# A nanobody against an ASCH domain protein

The target, an ASCH domain-containing protein from Lactobacillales: MQNSQAPETCEAWAFGDSKEMADELSGLVLEGLKTATSSAFEVYQVENEPIPTEGSYSIILDGNQEAVGIIQIQKVTTCAFNQVTEELAIAEGEGDRTLEYWRRVHEEFFRRHLATYGLSFNEEMLIVCEQFELVYAA

The starting nanobody: QVQLQESGGGLVQAGGSLRLSCAASGTISSIILMGWYRQAPGKEREFVATISDDGTPLYADSVKGRFTISRDNAKNTVYLQMNSLKPEDTAVYYCAVLLLAEGVLLYWGQGTQVTVSS

Here is the predicted structure of the unmutated complex.
């Protein structure tokens, strides 16, 4: 007896807010250096969207909107920006992988990103931290 | 169109074992991975294990060392060997297949009940 349901489509998105960031960060994922990403919890609330669930899939796009891989979300946690750990900074794979670098770069990014929603950065804002695995590379 | 056929669920005492299987059929040219998710009453569906077409497995922490995933690519079938079962493993287990077509499609089975009694 065959059992089937209509399939779900996987969402596609690019890291960051520029072509350069999308190329750089997706490249880090493909190299195995980036296994985590962080986003602002308040943006999920403003957009009325649920935070990601463990086991879900995302198609990762480069700066030209071309699919370069598929990731599977392994763990989702929420913490304050100022409570982000060095372990997370290492997993995000950016720069020298230090917490100091992570804080500087992400403060700059969140200030820009939140401003598009009329929101402001502060060190106590909630961050949605997603740890993931690359399961397919184009 | 892909169809998934699951089997192997049932009732077992704590410490026991079950083996689940799921066969994929239909128009299947590029299966990226196959796997298992589970959903207990009142909880969200959670990842259990997946296995890629080259045989690389991933496991949720809660099942590592107790569950083993494997696949038979010739039969497009995935298996989940569940050992040392605990009451906390009680859930509906869903087969999942990630397919590369014109886009990326995630197919779900109908689910098979696994009940672990103490």
């Amino acid at each position: 007896m065959q059992n089937s349901q209509a399939p779900e489509t996987c969402e596609a998105w690019a890291f960051g807010d520029s072509k350069e960031m999308a190329d750089e960060l997706s490249g880090l994922v493909l190299e195995g250096l980036k296994t985590a990403t962080s986003s602002a919890f308040e943006v999920y609330q403003v957009e009325n969207e649920p935070i990601p669930t463990e086991g879900s899939y995302s198609i990762i796009l480069d700066g030209n909107q071309e699919a370069v891989g598929i990731i599977q979300i392994q763990k989702v946690t929420t913490c304050a920006f100022n409570q982000v750990t060095e372990e997370l900074a290492i997993a995000e794979g950016e720069g020298d992988r230090t917490l100091e670098y992570w804080r500087r770069v992400h403060e700059e990014f969140f200030r820009r990103h939140l401003a598009t929603y009329g929101l402001s950065f502060n060190e106590e804002m909630l961050i949605v931290c997603e740890q993931f695995e690359l399961v397919y590379a184009a | 169109q892909v169809q998934l056929q699951e089997s192997g669920g049932g009732l077992v005492q704590a410490g026991g074992s079950l083996r689940l299987s799921c066969a994929a059929s239909g128009t299947i040219s590029s299966i990226i991975l196959m796997g298992w998710y589970r959903q207990a009453p009142g909880k969200e569906r959670e990842f259990v294990a997946t296995i890629s077409d080259d045989g690389t497995p991933l496991y949720a922490d809660s099942v590592k060392g107790r569950f083993t995933i494997s696949r038979d690519n010739a039969k497009n079938t995935v298996y989940l060997q569940m050992n040392s079962l605990k009451p906390e493993d009680t859930a509906v287990y869903y087969c999942a297949v990630l397919l590369l077509a014109e886009g990326v499609l995630l197919y779900w089975g109908q689910g098979t009940q696994v009940t672990v009694s103490s």

The site is made largely of strands. It takes in the target's N-terminal stretch through Cys10, a nonpolar patch of Tyr57, Ile59 and Ile70, and the C-terminal strand from Glu133 to Tyr136. The binder's CDR3 forms backbone hydrogen bonds with the target's Glu8 and Cys10, while CDR1 and CDR2 reach the C-terminal strand. Residues are numbered sequentially along each chain, not by an antibody scheme.

All structures and binding outcomes here are computed predictions, and none comes from an experiment.

## Along the C-terminal strand

The first mutant carries L58Y in CDR2, where the binder's Leu58 rests against the target's Glu133. As a result of this replacement, predicted affinity increases, and the mutant becomes the running best. Tyr58 keeps the contact and also packs against the target's Gln74 and Val135, so the broader ring probably helps by covering more surface.

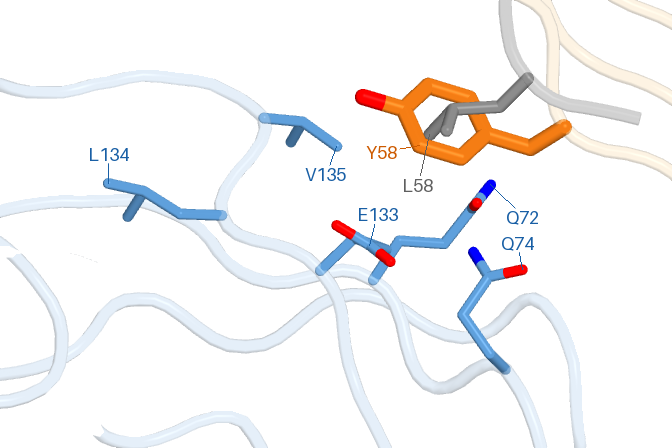
L58Y near the target's Gln74, Glu133 and Val135, with the old side chain in gray, the new one in orange and target residues in blue. Throughout, dashed lines are the polar contacts of just the one model drawn; the discussion ignores those that don't recur across predictions.

In CDR3, L100T replaces a leucine that lies against the target's Tyr136. Modelled binding goes down, and Leu100 stays. Threonine still touches the ring, but being shorter and more polar, it likely makes a poorer partner.

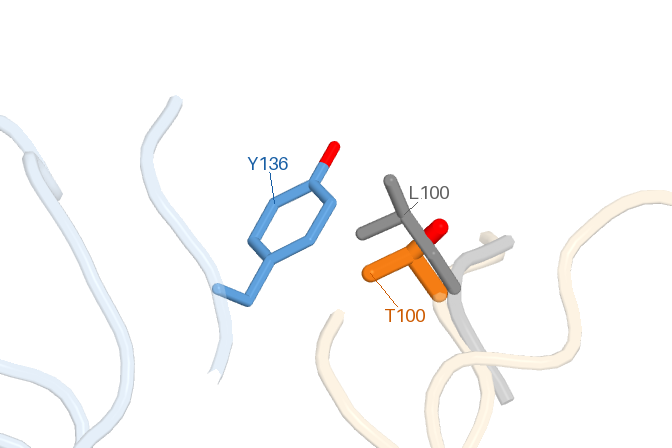
L100T beside the target's Tyr136.

## Across the binder's loops

The next mutant combines T50S, L98I, L100D and Y107W. In the running best, Thr50 hydrogen-bonds to the target's Gln72, Leu98 packs against its Tyr57 and Ile70, Leu100 against its Tyr136, and Tyr107 against its Pro7. One would expect this mutant to bind far more weakly, and it is set aside. No reliable complex emerges. A charged aspartate in a nonpolar contact is a plausible liability, but the replacements cannot be judged separately.

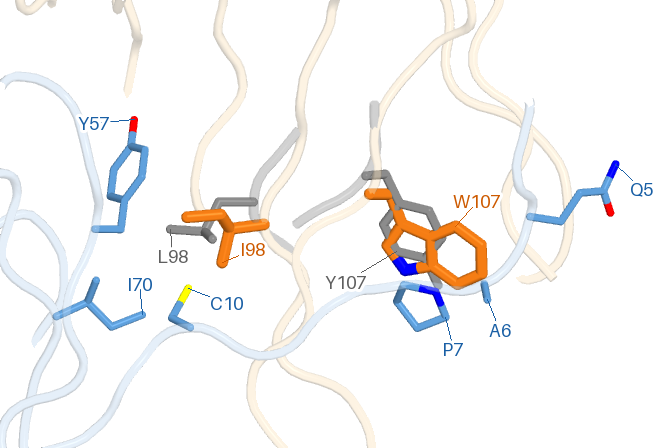
Y107W and L98I, with the target's Pro7, Tyr57 and Ile70 among the residues drawn.

S29Y, Y58S, G103L and L106A come together. The binder's Ser29 and Gly103 have no steady contacts, Tyr58 covers the target's Gln74, Glu133 and Val135, and Leu106 packs against the target's Tyr57 while bonding backbone to backbone with its Glu8. This set greatly weakens the predicted interaction and is dropped.

Tyr29 finds no lasting partner, Leu103 grazes the target's Thr9, and Ser58 hydrogen-bonds to its Gln74 and Glu133. The binder's Tyr37 gains a hydrogen bond to the target's Gln72. Ala106 keeps the backbone bond but loses the packing on Tyr57, one possible cause among several.

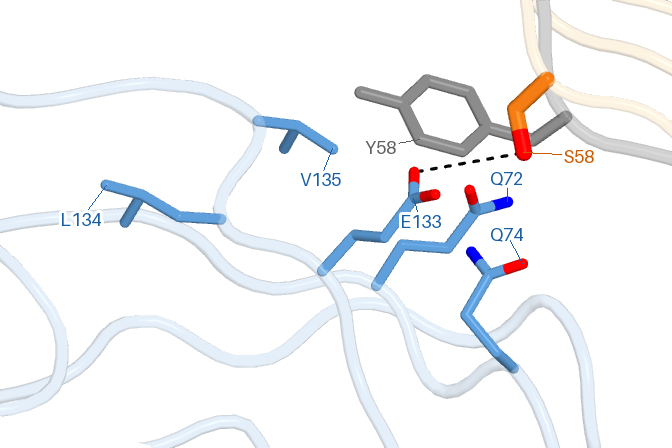
Y58S near the target's Gln74, Glu133 and Val135.

Another mutant joins I32L, Y58F, L100V and L106P. The binder's Ile32 and Leu100 both touch the target's Tyr136, while Tyr58 and Leu106 sit as before. As a result of these replacements, computed affinity falls steeply, and the running best stands. The binding geometry is now uncertain. Proline lacks an amide hydrogen and could disrupt backbone pairing with the target's Glu8, though its effect is not isolated.

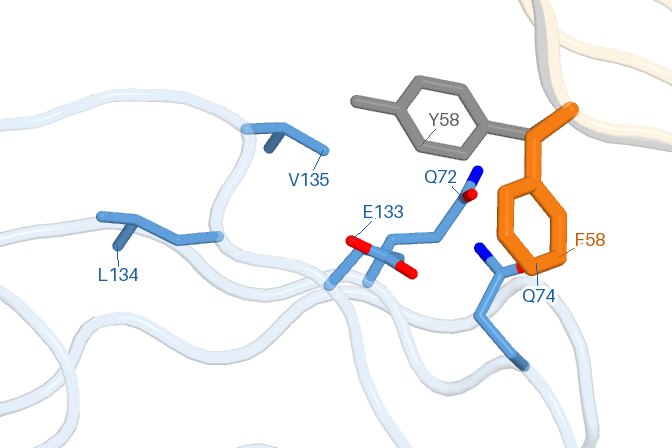
Y58F, with the mutant laid onto the earlier design's pose, near the target's Gln74, Glu133 and Val135.

## Around the target's Tyr57 and Glu133

L33V shortens a CDR1 residue that packs against the target's Tyr57 and Val135. Predicted binding goes up, and this mutant becomes the running best. Val33 retains both contacts. Elsewhere, the binder's Asp61 gains a salt bridge to the target's Lys75, and the binder's Tyr37 loses its hydrogen bond to the target's Tyr57. The smaller side chain may let the two surfaces settle together differently.

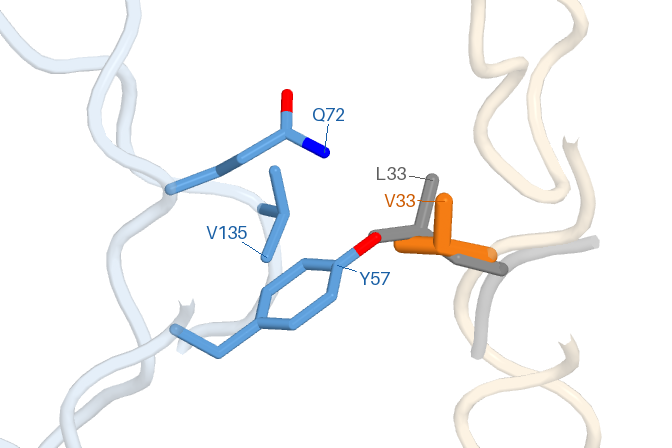
L33V with the target's Tyr57, Gln72 and Val135.

T56R alters a CDR2 threonine that has no steady partner on the target. One would expect this mutant to bind about as tightly as the running best, which keeps its place. Arg56 forms a salt bridge with the target's Glu133. The pairing may gain only about as much as it costs to strip water from the charges and restrain a flexible side chain.

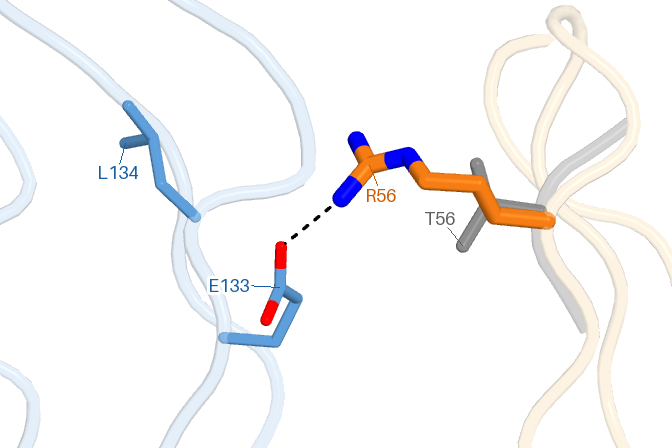
T56R beside the target's Glu133 and Leu134.

L98I is now made alone, at a CDR3 leucine that packs against the target's Tyr57. The thing to know about this replacement is that it greatly weakens the predicted interaction, so Leu98 stays. Ile98 still touches Tyr57, and the contacts do not explain the loss. Branching nearer the backbone may fit poorly here, which could also have hurt the earlier combination containing L98I.

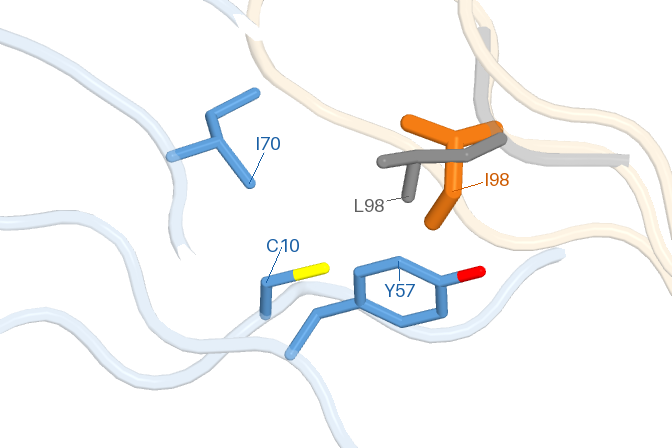
L98I with the target's Cys10, Tyr57 and Ile70.

## Where CDR3 meets the N-terminal stretch

Y107N replaces the binder ring that lies against the target's Pro7. As a result, predicted affinity decreases, and Tyr107 is kept. Asn107 still touches the proline, and other contacts even appear: the binder's Arg45 hydrogen-bonds to the target's Gln5, Val104 pairs its backbone with the target's Cys10, and Leu105 meets the target's Thr9. Apparently these do not make up for an aromatic face against the proline ring.

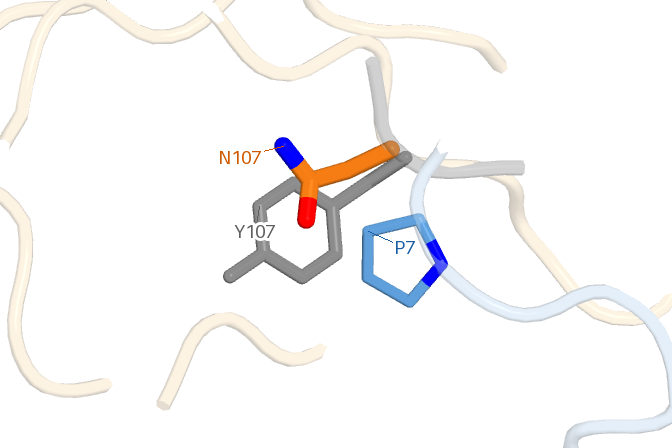
Y107N beside the target's Pro7.

L106K puts a charge in place of the leucine that bonds to the backbone of the target's Glu8 and packs against its Tyr57. Modelled binding goes down, and the replacement is dropped. Lys106 preserves both interactions, so the cost may lie in bringing a charged group into partly sheltered surroundings.

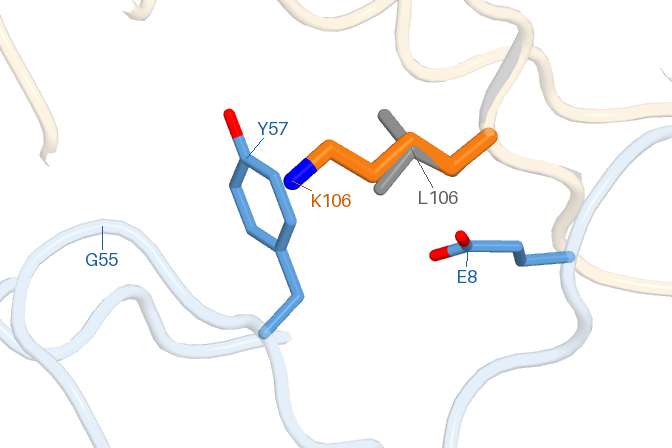
L106K with the target's Glu8, Gly55 and Tyr57.

V104K changes the binder valine that nestles against the target's Ile59 and Ile70. One would expect this mutant to bind far more weakly than the running best, and Val104 remains. The model finds no dependable arrangement of the two proteins. A long, charged side chain is probably ill suited to a patch formed by isoleucines.

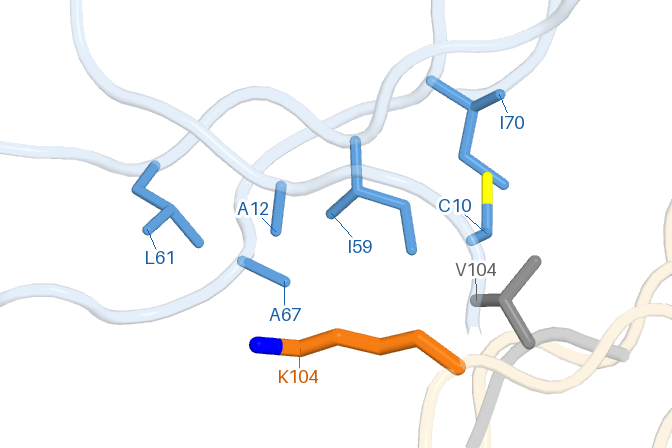
V104K among target residues including Cys10, Ile59 and Ile70.

## Both sides of the site

The next mutant combines I32T, V33L, Y58S and L106Q. In the running best, Ile32 touches the target's Val135 and Tyr136, Val33 its Tyr57 and Val135, Tyr58 its Gln74, Glu133 and Val135, and Leu106 its Glu8 and Tyr57. The combination greatly weakens the predicted interaction and is discarded. No trustworthy complex is available to inspect. Undoing L33V and making nonpolar contacts polar could both contribute.

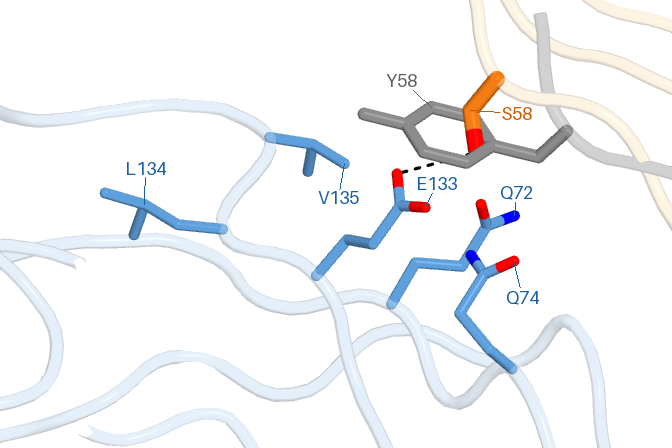
Y58S with the target's Gln72, Gln74 and Glu133 to Val135.

L105V shortens another CDR3 residue that packs against the target's Pro7. As a result of this replacement, computed affinity drops sharply, and Leu105 stays. The mutant has no well-defined placement on the target, so the cause is uncertain. Valine may fall short of the proline, or its branching may disturb the loop.

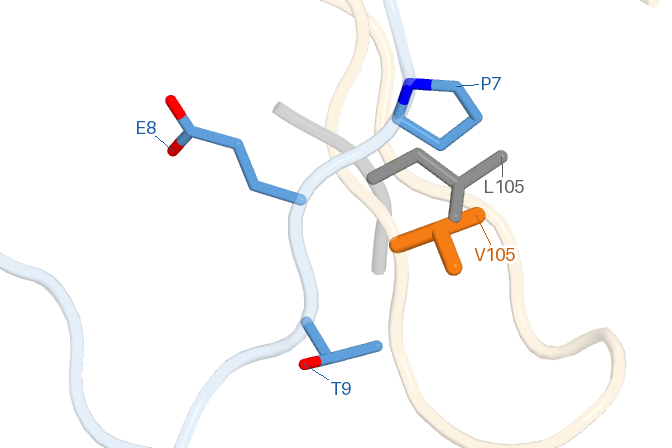
L105V beside the target's Pro7, Glu8 and Thr9.

I28T, S52T, T56R and Y58S are made together. The binder's Ile28, Ser52 and Thr56 lack steady contacts, while Tyr58 lies across the target's Gln74, Glu133 and Val135. Predicted binding goes up, and the new running best carries all four replacements.

Thr28 makes no steady contact, but Thr52 packs against the target's Val135. Arg56 forms a salt bridge with the target's Glu133 and a hydrogen bond to the backbone of its Leu134, and Ser58 hydrogen-bonds to its Gln74 and Glu133. CDR2 seems to have traded a broad ring for a polar network, with Thr52 taking over at Val135. No single replacement can be credited: T56R alone made little difference, and Y58S also appeared in mutants that fared badly.

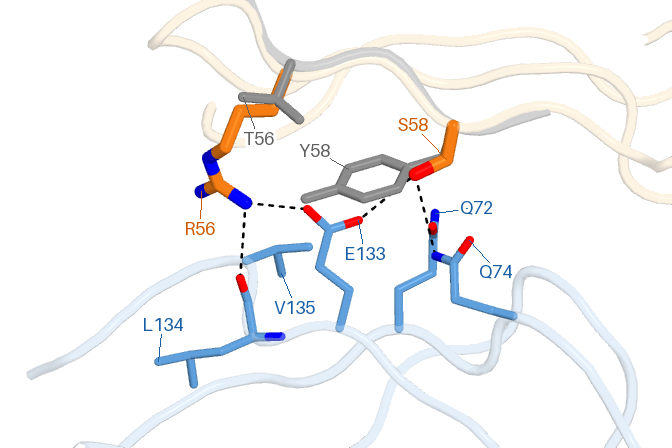
Y58S and T56R near the target's Gln74, Glu133, Leu134 and Val135.

## Beside the target's Tyr57 and Tyr136

L106Y enlarges the binder leucine that pairs with the target's Glu8 and rests on its Tyr57. One would expect this mutant to bind far more weakly than the running best, and it is not kept. Tyr106 holds both contacts and adds a hydrogen bond to the backbone of Tyr57. The binder's Thr50, Arg56 and Ser58 also gain hydrogen bonds.

However, the binder's Val33 loses its packing on the target's Val135, Tyr37 its packing on the target's Gly55, and Arg45 its salt bridge to the target's Glu8. The bulky ring probably shifts the binder out of a better fit.

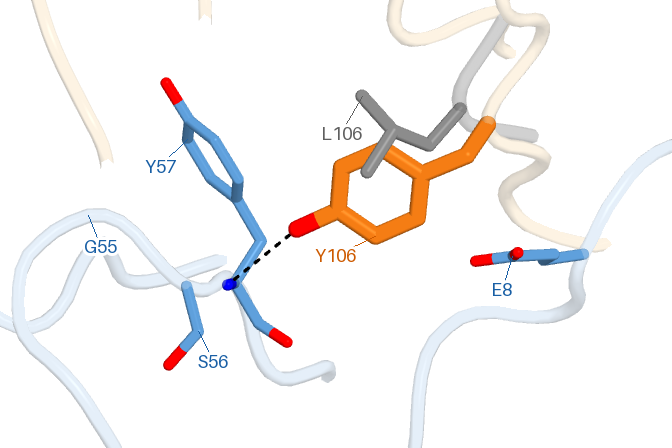
L106Y with the target's Glu8, Gly55, Ser56 and Tyr57.

L106I exchanges the same leucine, with the same contacts, for its isomer. The thing to know about this replacement is that it leaves the predicted interaction essentially unchanged, and Leu106 is retained. Ile106 keeps the backbone bond to the target's Glu8 and the packing on its Tyr57. Size and nonpolar character seem to matter more here than branching.

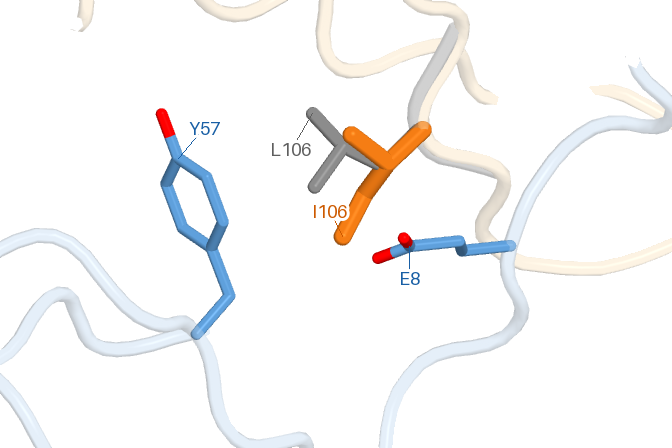
L106I with the target's Glu8 and Tyr57.

I32V trims the CDR1 isoleucine that touches the target's Tyr136. Predicted affinity holds, and the running best is unchanged. Val32 still reaches the ring, suggesting that the extra carbon contributes little. The salt bridge from the binder's Arg45 to the target's Glu8 disappears without evident cost.

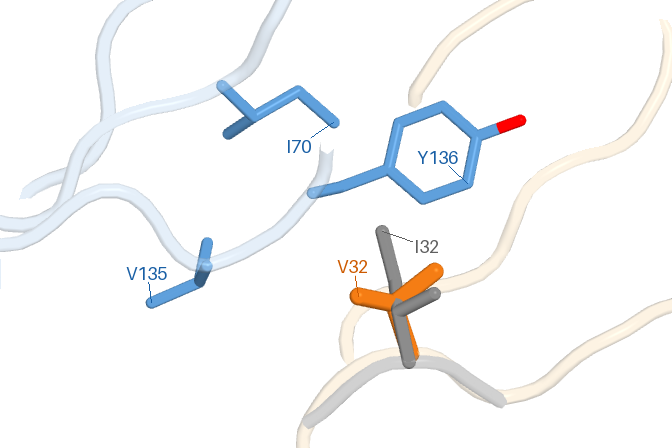
I32V with the target's Ile70, Val135 and Tyr136.

## What the target asks of a binder

The best design overall differs from the start by I28T, L33V, S52T, T56R and L58S. Its interface is modelled with confidence, and it is predicted to bind far better than the starting nanobody.

Its sequence: QVQLQESGGGLVQAGGSLRLSCAASGTTSSIIVMGWYRQAPGKEREFVATITDDGRPSYADSVKGRFTISRDNAKNTVYLQMNSLKPEDTAVYYCAVLLLAEGVLLYWGQGTQVTVSS

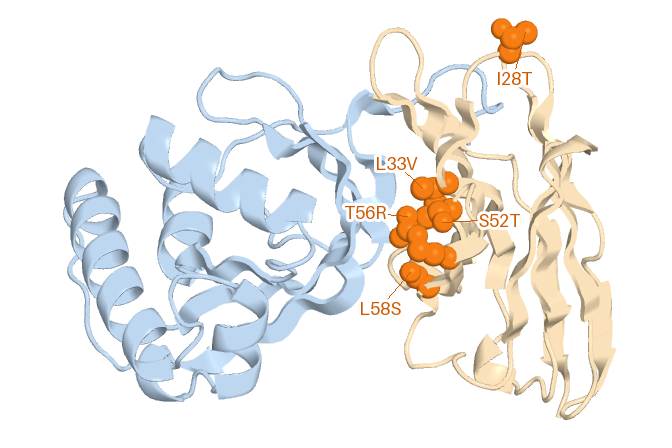
The whole final complex, with the target in pale blue, the binder in pale orange and side chains that differ from the start as orange spheres.

The predictions favor keeping the nonpolar CDR3 contacts that appear to carry the interface: Leu98 on the target's Tyr57, Leu100 on its Tyr136, Val104 on its Ile59 and Ile70, and Leu105 and Tyr107 on its Pro7. Binder position 106 suits leucine or isoleucine, packed against the target's Tyr57 with its backbone bonded to the target's Glu8.

In CDR1, they favor valine over leucine at 33 and accept isoleucine or valine at 32. In CDR2, tyrosine improves on leucine at 58, but the best design uses Thr52, Arg56 and Ser58 together around the target's Gln74, Glu133 and Val135. The framework adds contacts never varied here, including Tyr37 and Phe47 on the target's Gly55 and Trp108 on its Glu8.

The predictions disfavor lysine at binder positions 104 and 106, tyrosine at 106, and smaller polar residues at 100 and 107. Even mild-looking replacements, isoleucine at 98 or valine at 105, are costly. An added hydrogen bond or salt bridge does not by itself ensure better predicted binding, and the most favored design adds its polar contacts while leaving the CDR3 packing intact.